# Nanobody substitutions against an Acinetobacter DUF596 protein

The target was a DUF596 domain-containing protein from Acinetobacter: MNQIDVILKHFKEWHPYAGIEYLWYSCDGEIDDENYPDVKFEFNPDTAFFMALERLLKRGDACLFYVDCIEHPKRGERLTESPDEQLALLKEIWIGKEKMDKLDEEHGYLGWYFLSICPYSLTQKMFDEDGYFLRWYVN

The starting binder was a nanobody (VHH): EVQLVESGGGLVQPGRSLTLSCAASGSFFFIYPMGWYRQAPGKQRELVAAILFRRTLYADSVKGRFTISRDNAKNSIYLQMNSLRPEDTALYYCARHKGGRDLSLYWGQGTQVTVSS

The two are predicted to dock like this:
């Protein structure tokens, strides 16, 4: 089990509630607890985030969608672009850990970039008890 | 429905320490950011410290003196306040994020900290 495997395991624990900010929090050093003493945490949070997101998008388990914080004609819709294109779109507006931390300090609110500026969030598939796809998570 | 109950406030002399506690009710306590805010008479409520997992955030005025911590088994957060100053006098509130894009907070009733000689 490597760093990205641990991140995705922790992210799955939040599945019905997890927006993009929770994937970031799982990458920003918050999962290296005593249960993973043999796991090497070798990637910085920015790198780990995009590695984890790439895996989620390419498995088809998750998709970016447009949110209300910035006006957009496709507001509320999942992105239809390929996984690689979705990654590129998010990278275009990614500000990195240092700037995200600074925004949190300036606004006195954890997660400010994701909850107030970022035009994207992450939705995940929901499945029934038999493993059949139900719907994409909303709200 | 989230209930937040603060305790640990009191009257202390400058330079002394206090520990505030906040017990939270409700499910999924550990997945929400929580924090301490304070309001001095005639001032706006301001952030003191926030925590989510191991990630912390502090107001500049308290960095190096205050430490926020979390105990998920007890559904509680704590604020260790060292080297207290008269300007730390305020009503201290525990708060929790509501989740998603709702930037408003659940609030506790507050606990008074008074730093006076």
């Amino acid at each position: 089990m490597n760093q990205i495997d641990v991140i995705l395991k922790h992210f799955k624990e939040w599945h019905p509630y997890a927006g993009i900010e929770y994937l970031w929090y799982s990458c920003d050093g918050e999962i290296d607890d005593e249960n993973y003493p043999d796991v090497k945490f070798e990637f910085n949070p920015d790198t780990a985030f995009f590695m984890a997101l790439e895996r989620l998008l390419k498995r088809g388990d998750a998709c970016l969608f447009y949110v209300d914080c910035i006006e957009h004609p496709k507001r509320g819709e999942r992105l239809t672009e390929s996984p690689d294109e979705q990654l590129a779109l998010l990278k275009e507006i990614w500000i990195g850990k240092e700037k995200m931390d600074k925004l949190d300090e300036e606004h006195g609110y954890l997660g400010w970039y994701f909850l107030s500026i970022c035009p994207y969030s992450l939705t995940q598939k929901m499945f029934d008890e038999d493993g059949y796809f139900l719907r994409w998570y909303v709200n | 429905e989230v209930q937040l109950v603060e305790s640990g406030g009191g009257l202390v002399q400058p330079g002394r320490s206090l520990t505030l506690s906040c017990a939270a009710s409700g499910s999924f306590f550990f997945i929400y950011p929580m924090g301490w805010y304070r309001q001095a008479p005639g001032k706006q409520r301001e952030l003191v410290a926030a925590i989510l997992f191991r990630r912390t955030l502090y107001a500049d005025s308290v960095k190096g003196r205050f430490t926020i911590s979390r105990d998920n088994a007890k559904n509680s957060i704590y604020l260790q306040m060292n080297s207290l100053r008269p300007e730390d006098t305020a009503l201290y509130y525990c708060a929790r994020h509501k989740g998603g894009r709702d930037l408003s907070l659940y609030w506790g009733q507050g606990t008074q900290v008074t730093v006076s000689s």

The site was largely helical, with aromatic and aliphatic side chains bordered by acidic ones. CDR1 met target Trp14 and Tyr22, while CDR2 lay against target Tyr25 and Leu110 and formed salt bridges with Asp28, Asp32, Asp101 and Asp104. CDR3 covered target Val67, Tyr109 and Leu115.

Numbering is sequential along each chain and follows no antibody scheme. Structures and outcomes alike were computed, with no assay behind them. Each round began from the working design, the best variant up to that point.

## Round 1: I31M

Carrying I31M, the binder was essentially unchanged in predicted binding. Methionine rested against target His15 instead of Trp14 but kept the backbone hydrogen bond to target Tyr22, apparently an even trade. The binder retained isoleucine.

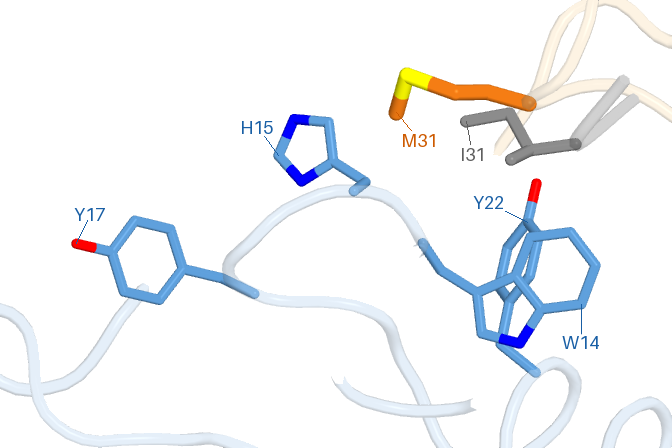
I31M, with the old side chain in gray, the new in orange, and target Trp14, His15, Tyr17 and Tyr22 in blue. Dashes in these pictures mark polar contacts in a single prediction; some don't hold up in repeat predictions, and the text doesn't count them.

## Round 2: L57Y

Once L57Y was introduced, modelled binding became far weaker. The CDR2 leucine had fitted against target Asp104, Glu105 and Leu110, where a tyrosine ring may be too bulky. The variant could not be placed reliably, and leucine stayed.

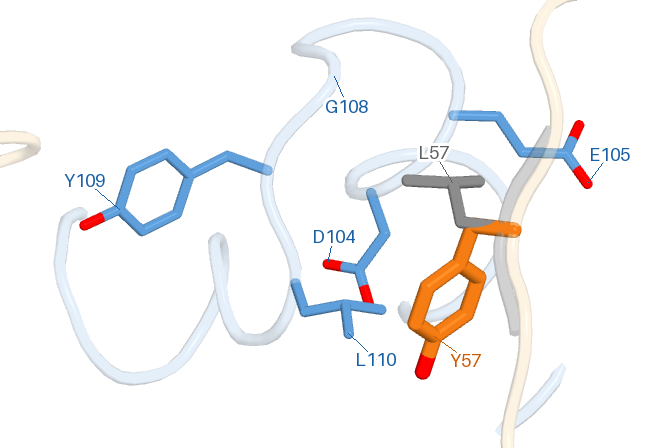
L57Y laid onto the earlier pose, beside target Asp104, Glu105 and Leu110.

## Round 3: F30G+G100M

F30G+G100M was expected to raise affinity greatly. Binder Phe30 had only grazed target Trp14, and its replacement made no lasting contact. In CDR3, a glycine that brushed target Leu115 gave way to a methionine lying against target Glu21 and Tyr22.

The binder shifted, bringing its Phe53 onto target Tyr22 and Tyr25. Its Leu52 took over from Pro33 and His97 in contacting target Leu110. Added packing and a more flexible CDR1 could both have helped, but neither substitution was tested alone. The pair entered the working design.

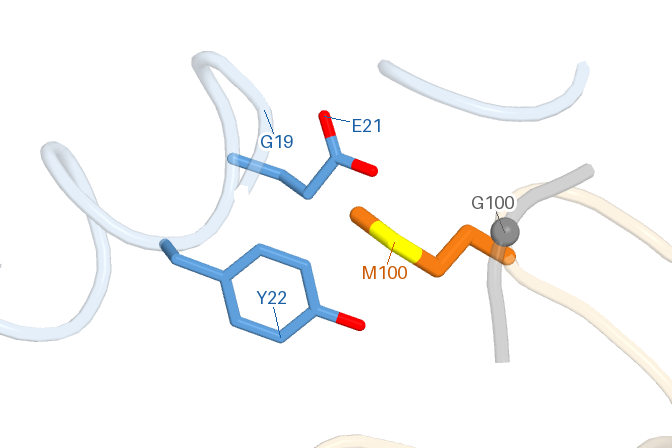
G100M with target Gly19, Glu21 and Tyr22.

## Round 4: R54Y

Compared with the working design, R54Y was predicted to reduce affinity sharply. Arginine had formed salt bridges with target Glu30 and Asp32, whereas the variant found no dependable binding position. A rigid, neutral ring probably suited this acidic loop less than a flexible, basic chain, and arginine was kept.

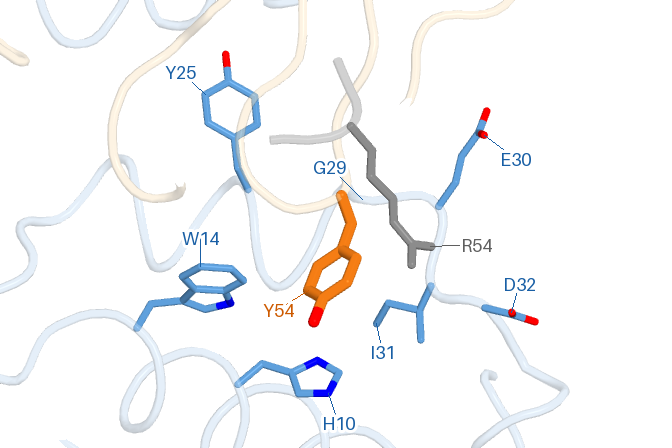
R54Y with target Tyr25, Glu30, Ile31 and Asp32.

## Round 5: R55K

R55K was examined next, and computed binding was enhanced by it. Lysine kept the contact with target Tyr25 and the salt bridges to Asp28 and Asp101, gave up Asp104 and Leu110, and remained near the target's like-charged Lys97. Elsewhere, binder Phe28 gained contact with target Tyr17. These changes did not clearly explain the gain. R55K was carried forward.

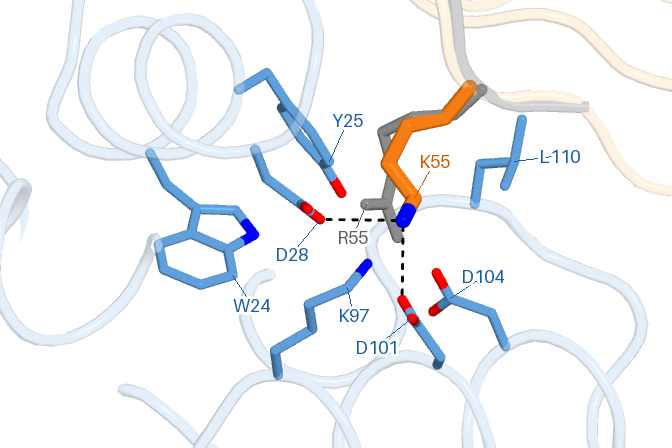
R55K with target Tyr25, Asp28, Lys97, Asp101 and Asp104.

## Round 6: R101I

The predicted verdict on R101I was strongly detrimental. This CDR3 arginine had lain along target Val67, Cys69, Phe114 and Leu115, paired with Glu21, and hydrogen-bonded to the target backbone at Phe114, Cys118 and Tyr120. Isoleucine only skimmed target Glu21 and Leu115, presumably lacking both the reach and the polar tip for that network. It was set aside.

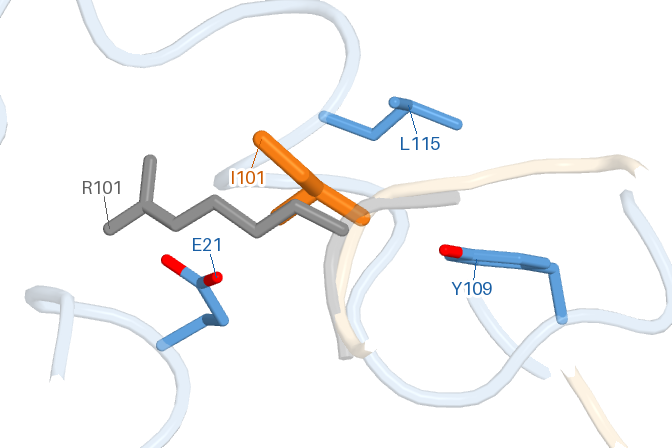
R101I, with the old binder laid onto the new pose, near target Glu21, Tyr109 and Leu115.

## Round 7: K55S

Carrying K55S, the binder was severely impaired in predicted binding, and its placement became uncertain. Short, neutral serine was unlikely to replace lysine's salt bridges to target Asp28 and Asp101 or its packing against Tyr25. Lysine remained.

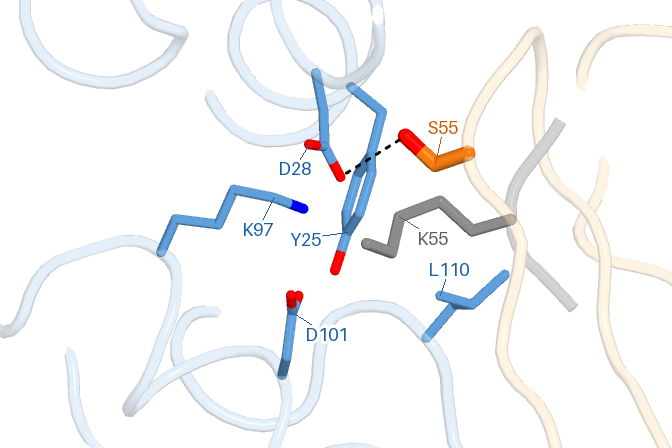
K55S with target Tyr25, Asp28 and Asp101.

## Round 8: K55F

With K55F introduced, the nanobody became a much weaker predicted binder, without a trustworthy pose. Phenylalanine offered bulk for target Tyr25 but no charge for the neighbouring aspartates. Taken with serine, this suggested that positive charge was what the position needed, and lysine again stayed.

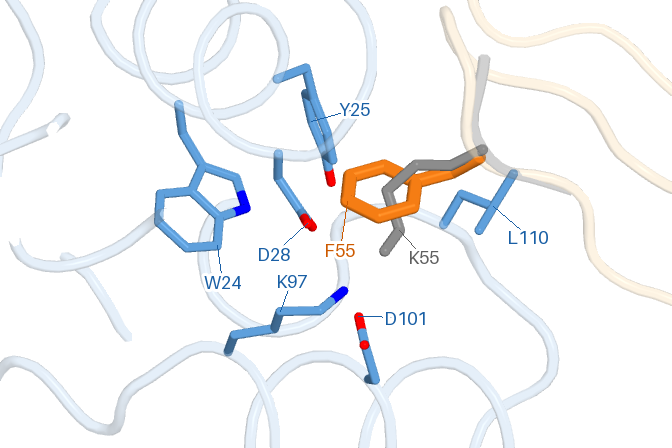
K55F laid onto the earlier pose, beside target Tyr25, Asp28 and Asp101.

## Round 9: D102F+L103S

D102F+L103S was expected to lower affinity substantially. Binder Asp102 had made only glancing contacts, and Phe102 gained a backbone hydrogen bond to target Tyr109. However, binder Leu103 had nestled against target Tyr109 and Leu115, which serine hardly reached. Lost hydrophobic packing was a plausible cause, though the two effects could not be separated. Neither substitution was kept.

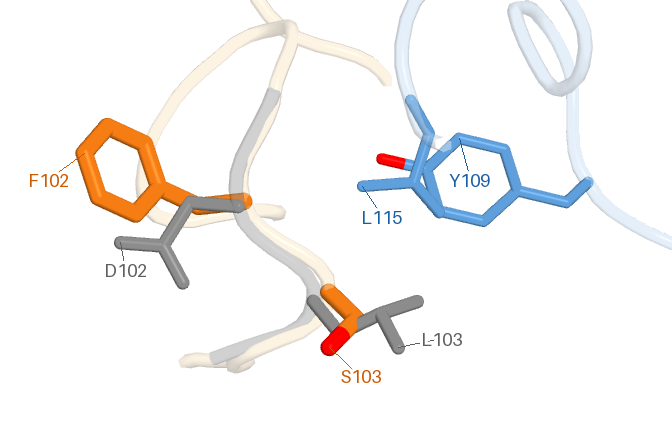
D102F+L103S with target Tyr109 and Leu115.

## Round 10: F53A

Relative to the working design, F53A was predicted to enhance affinity. Alanine kept target Tyr22 and Tyr25, released Trp14 and Glu30, and picked up Ser26. Binder Arg54 lost its salt bridge to target Asp32 but gained a main-chain hydrogen bond with Tyr25, while binder Ile31 reached target Tyr17 and Ala18. Removing the ring seemingly let CDR2 settle closer to the target backbone. F53A joined the working design.

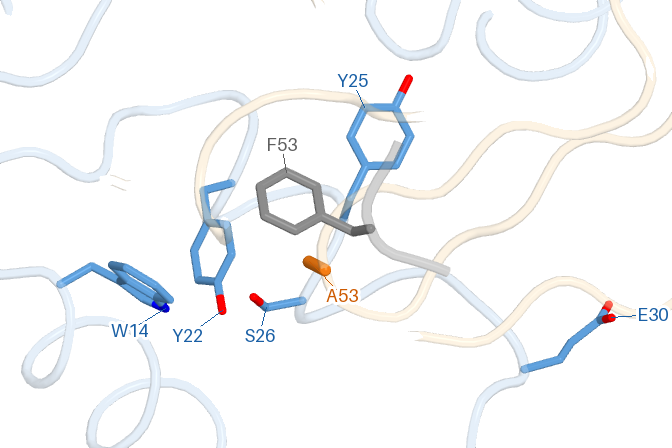
F53A with target Trp14, Tyr22, Tyr25, Ser26 and Glu30.

## Round 11: R54K

When R54K was examined, modelled binding was largely unaffected. Lysine preserved the main-chain hydrogen bonds with target Tyr25 and Glu30 and leaned on Gly29, while losing arginine's contacts with target Ser26, Ile31 and Phe41. Either long, basic residue appeared adequate, and the working design kept arginine.

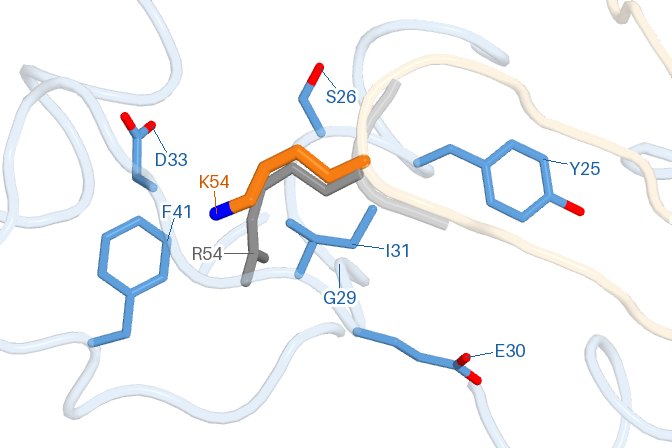
R54K with target Tyr25, Gly29, Glu30, Ile31 and Phe41.

## Round 12: A53L

The computed verdict on A53L was detrimental. Leucine touched target Glu30 instead of Ser26, much as phenylalanine had. Binder Arg54 lost its main-chain bond with target Tyr25, and binder Ile31 left target Tyr17 and Ala18. This reversal supported the idea that bulk here obstructs the closer fit, and alanine stayed.

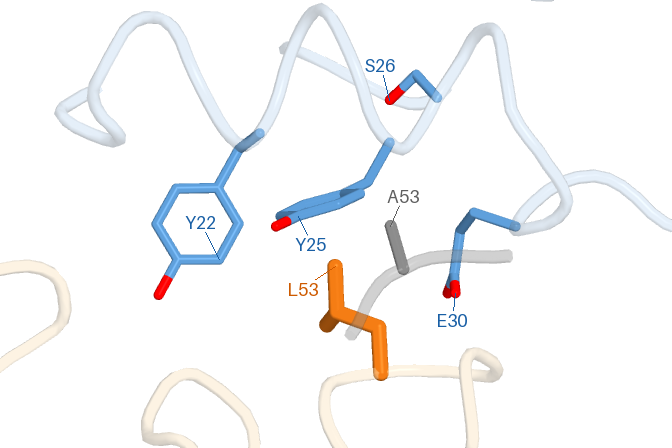
A53L with target Tyr22, Tyr25, Ser26 and Glu30.

## Round 13: I51L+R101L

Carrying I51L+R101L, the binder was greatly impaired in predicted binding and could not be positioned with confidence. Binder Ile51 had contacted target Ile31, and binder Arg101 had held its salt bridge and hydrogen-bond network. Given R101I, losing arginine was the likelier cause, although I51L may have contributed. Both were dropped.

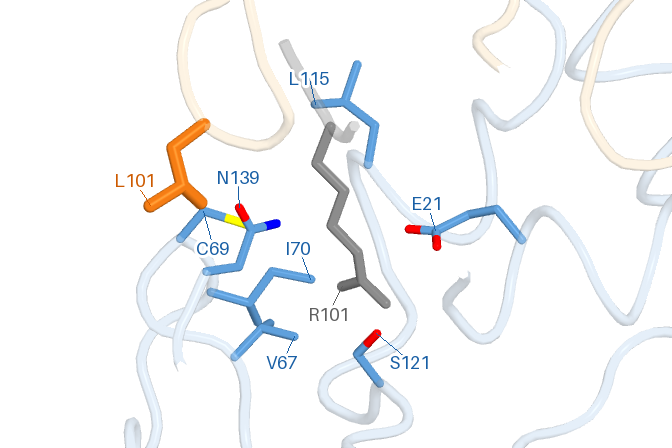
R101L laid onto the earlier pose, beside target Glu21, Val67, Cys69 and Leu115.

## Round 14: F28K

Once F28K was introduced, predicted binding was neither appreciably tighter nor weaker. Lysine lay against target Tyr17, as phenylalanine had, and added a hydrogen bond to target Tyr137, which may have offered little over bonding to water. Phenylalanine was retained.

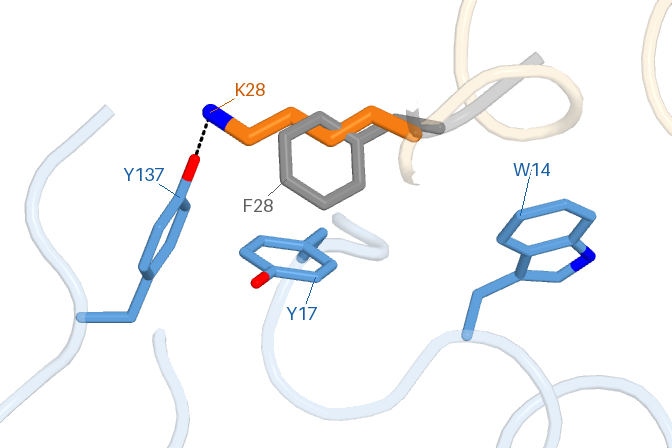
F28K with target Trp14, Tyr17 and Tyr137.

## Round 15: A53F+R54K

A53F+R54K was expected to lower affinity. The restored ring regained target Trp14 and Glu30, and lysine formed a salt bridge with target Asp32. However, binder position 54 lost its main-chain pairing, and binder Ile31 again left target Tyr17 and Ala18. Since R54K alone was neutral, phenylalanine probably accounted for the decline. The pair was not adopted.

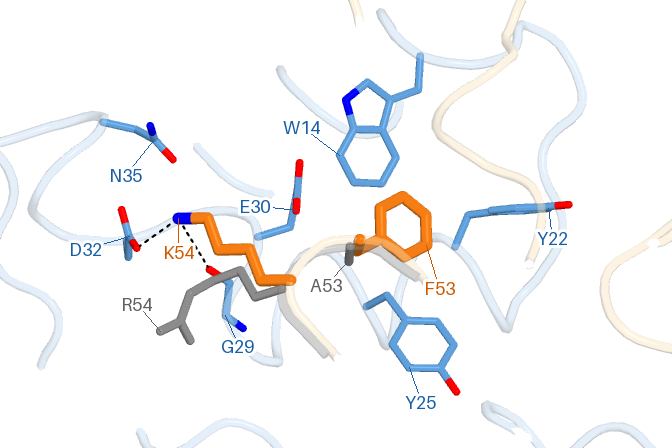
A53F+R54K, with the old binder laid onto the new pose, near target Trp14, Tyr25, Glu30 and Asp32.

## Round 16: F28Y

Compared with the working design, F28Y was predicted to roughly preserve affinity. Both rings rested against target Tyr17, and a new contact between binder Asn72 and target Trp14 brought no evident benefit. The working design was unchanged.

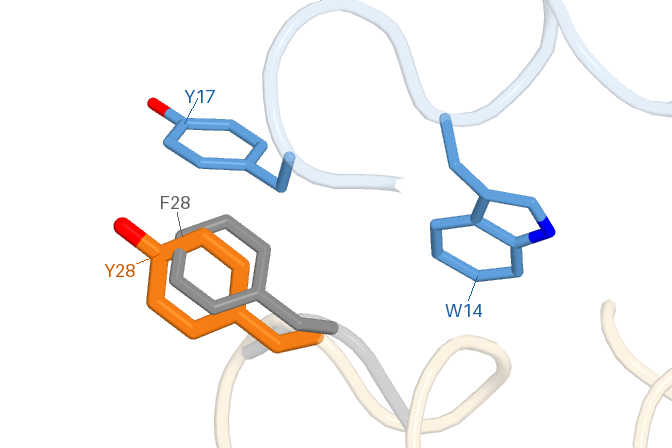
F28Y with target Trp14 and Tyr17.

## F30G+F53A+R55K+G100M and what the target wants

The best design came from round 10 and ranked far above the start, with a confidently predicted interface: EVQLVESGGGLVQPGRSLTLSCAASGSFFGIYPMGWYRQAPGKQRELVAAILARKTLYADSVKGRFTISRDNAKNSIYLQMNSLRPEDTALYYCARHKGMRDLSLYWGQGTQVTVSS

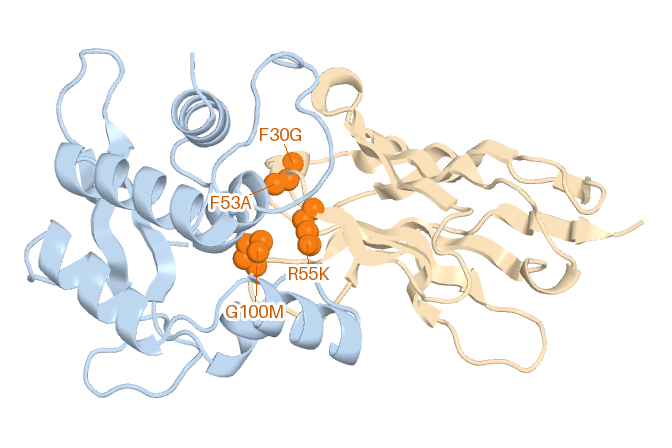
The final complex, with the target in pale blue, the binder in pale orange and side chains that differ from the start as orange spheres.

The predictions favored an interface carried by CDR2 and CDR3. In CDR2, they favored a small residue at 53 against target Tyr22, Tyr25 and Ser26, arginine or lysine at 54, and a positive charge at 55, preferably lysine, facing target Asp28 and Asp101. Leucine suited binder position 57.

In CDR3, they favored Arg101, which joined packing, a salt bridge and hydrogen bonds to the target backbone in one side chain. Binder Met100 with Gly30, and Leu103 against target Tyr109 and Leu115, were supported only by paired substitutions. Binder positions 28 and 31 tolerated the replacements tried.

The changes to avoid, by these predictions, were bulk at binder position 53, tyrosine at 54 or 57, a neutral residue at 55, and an aliphatic replacement for Arg101.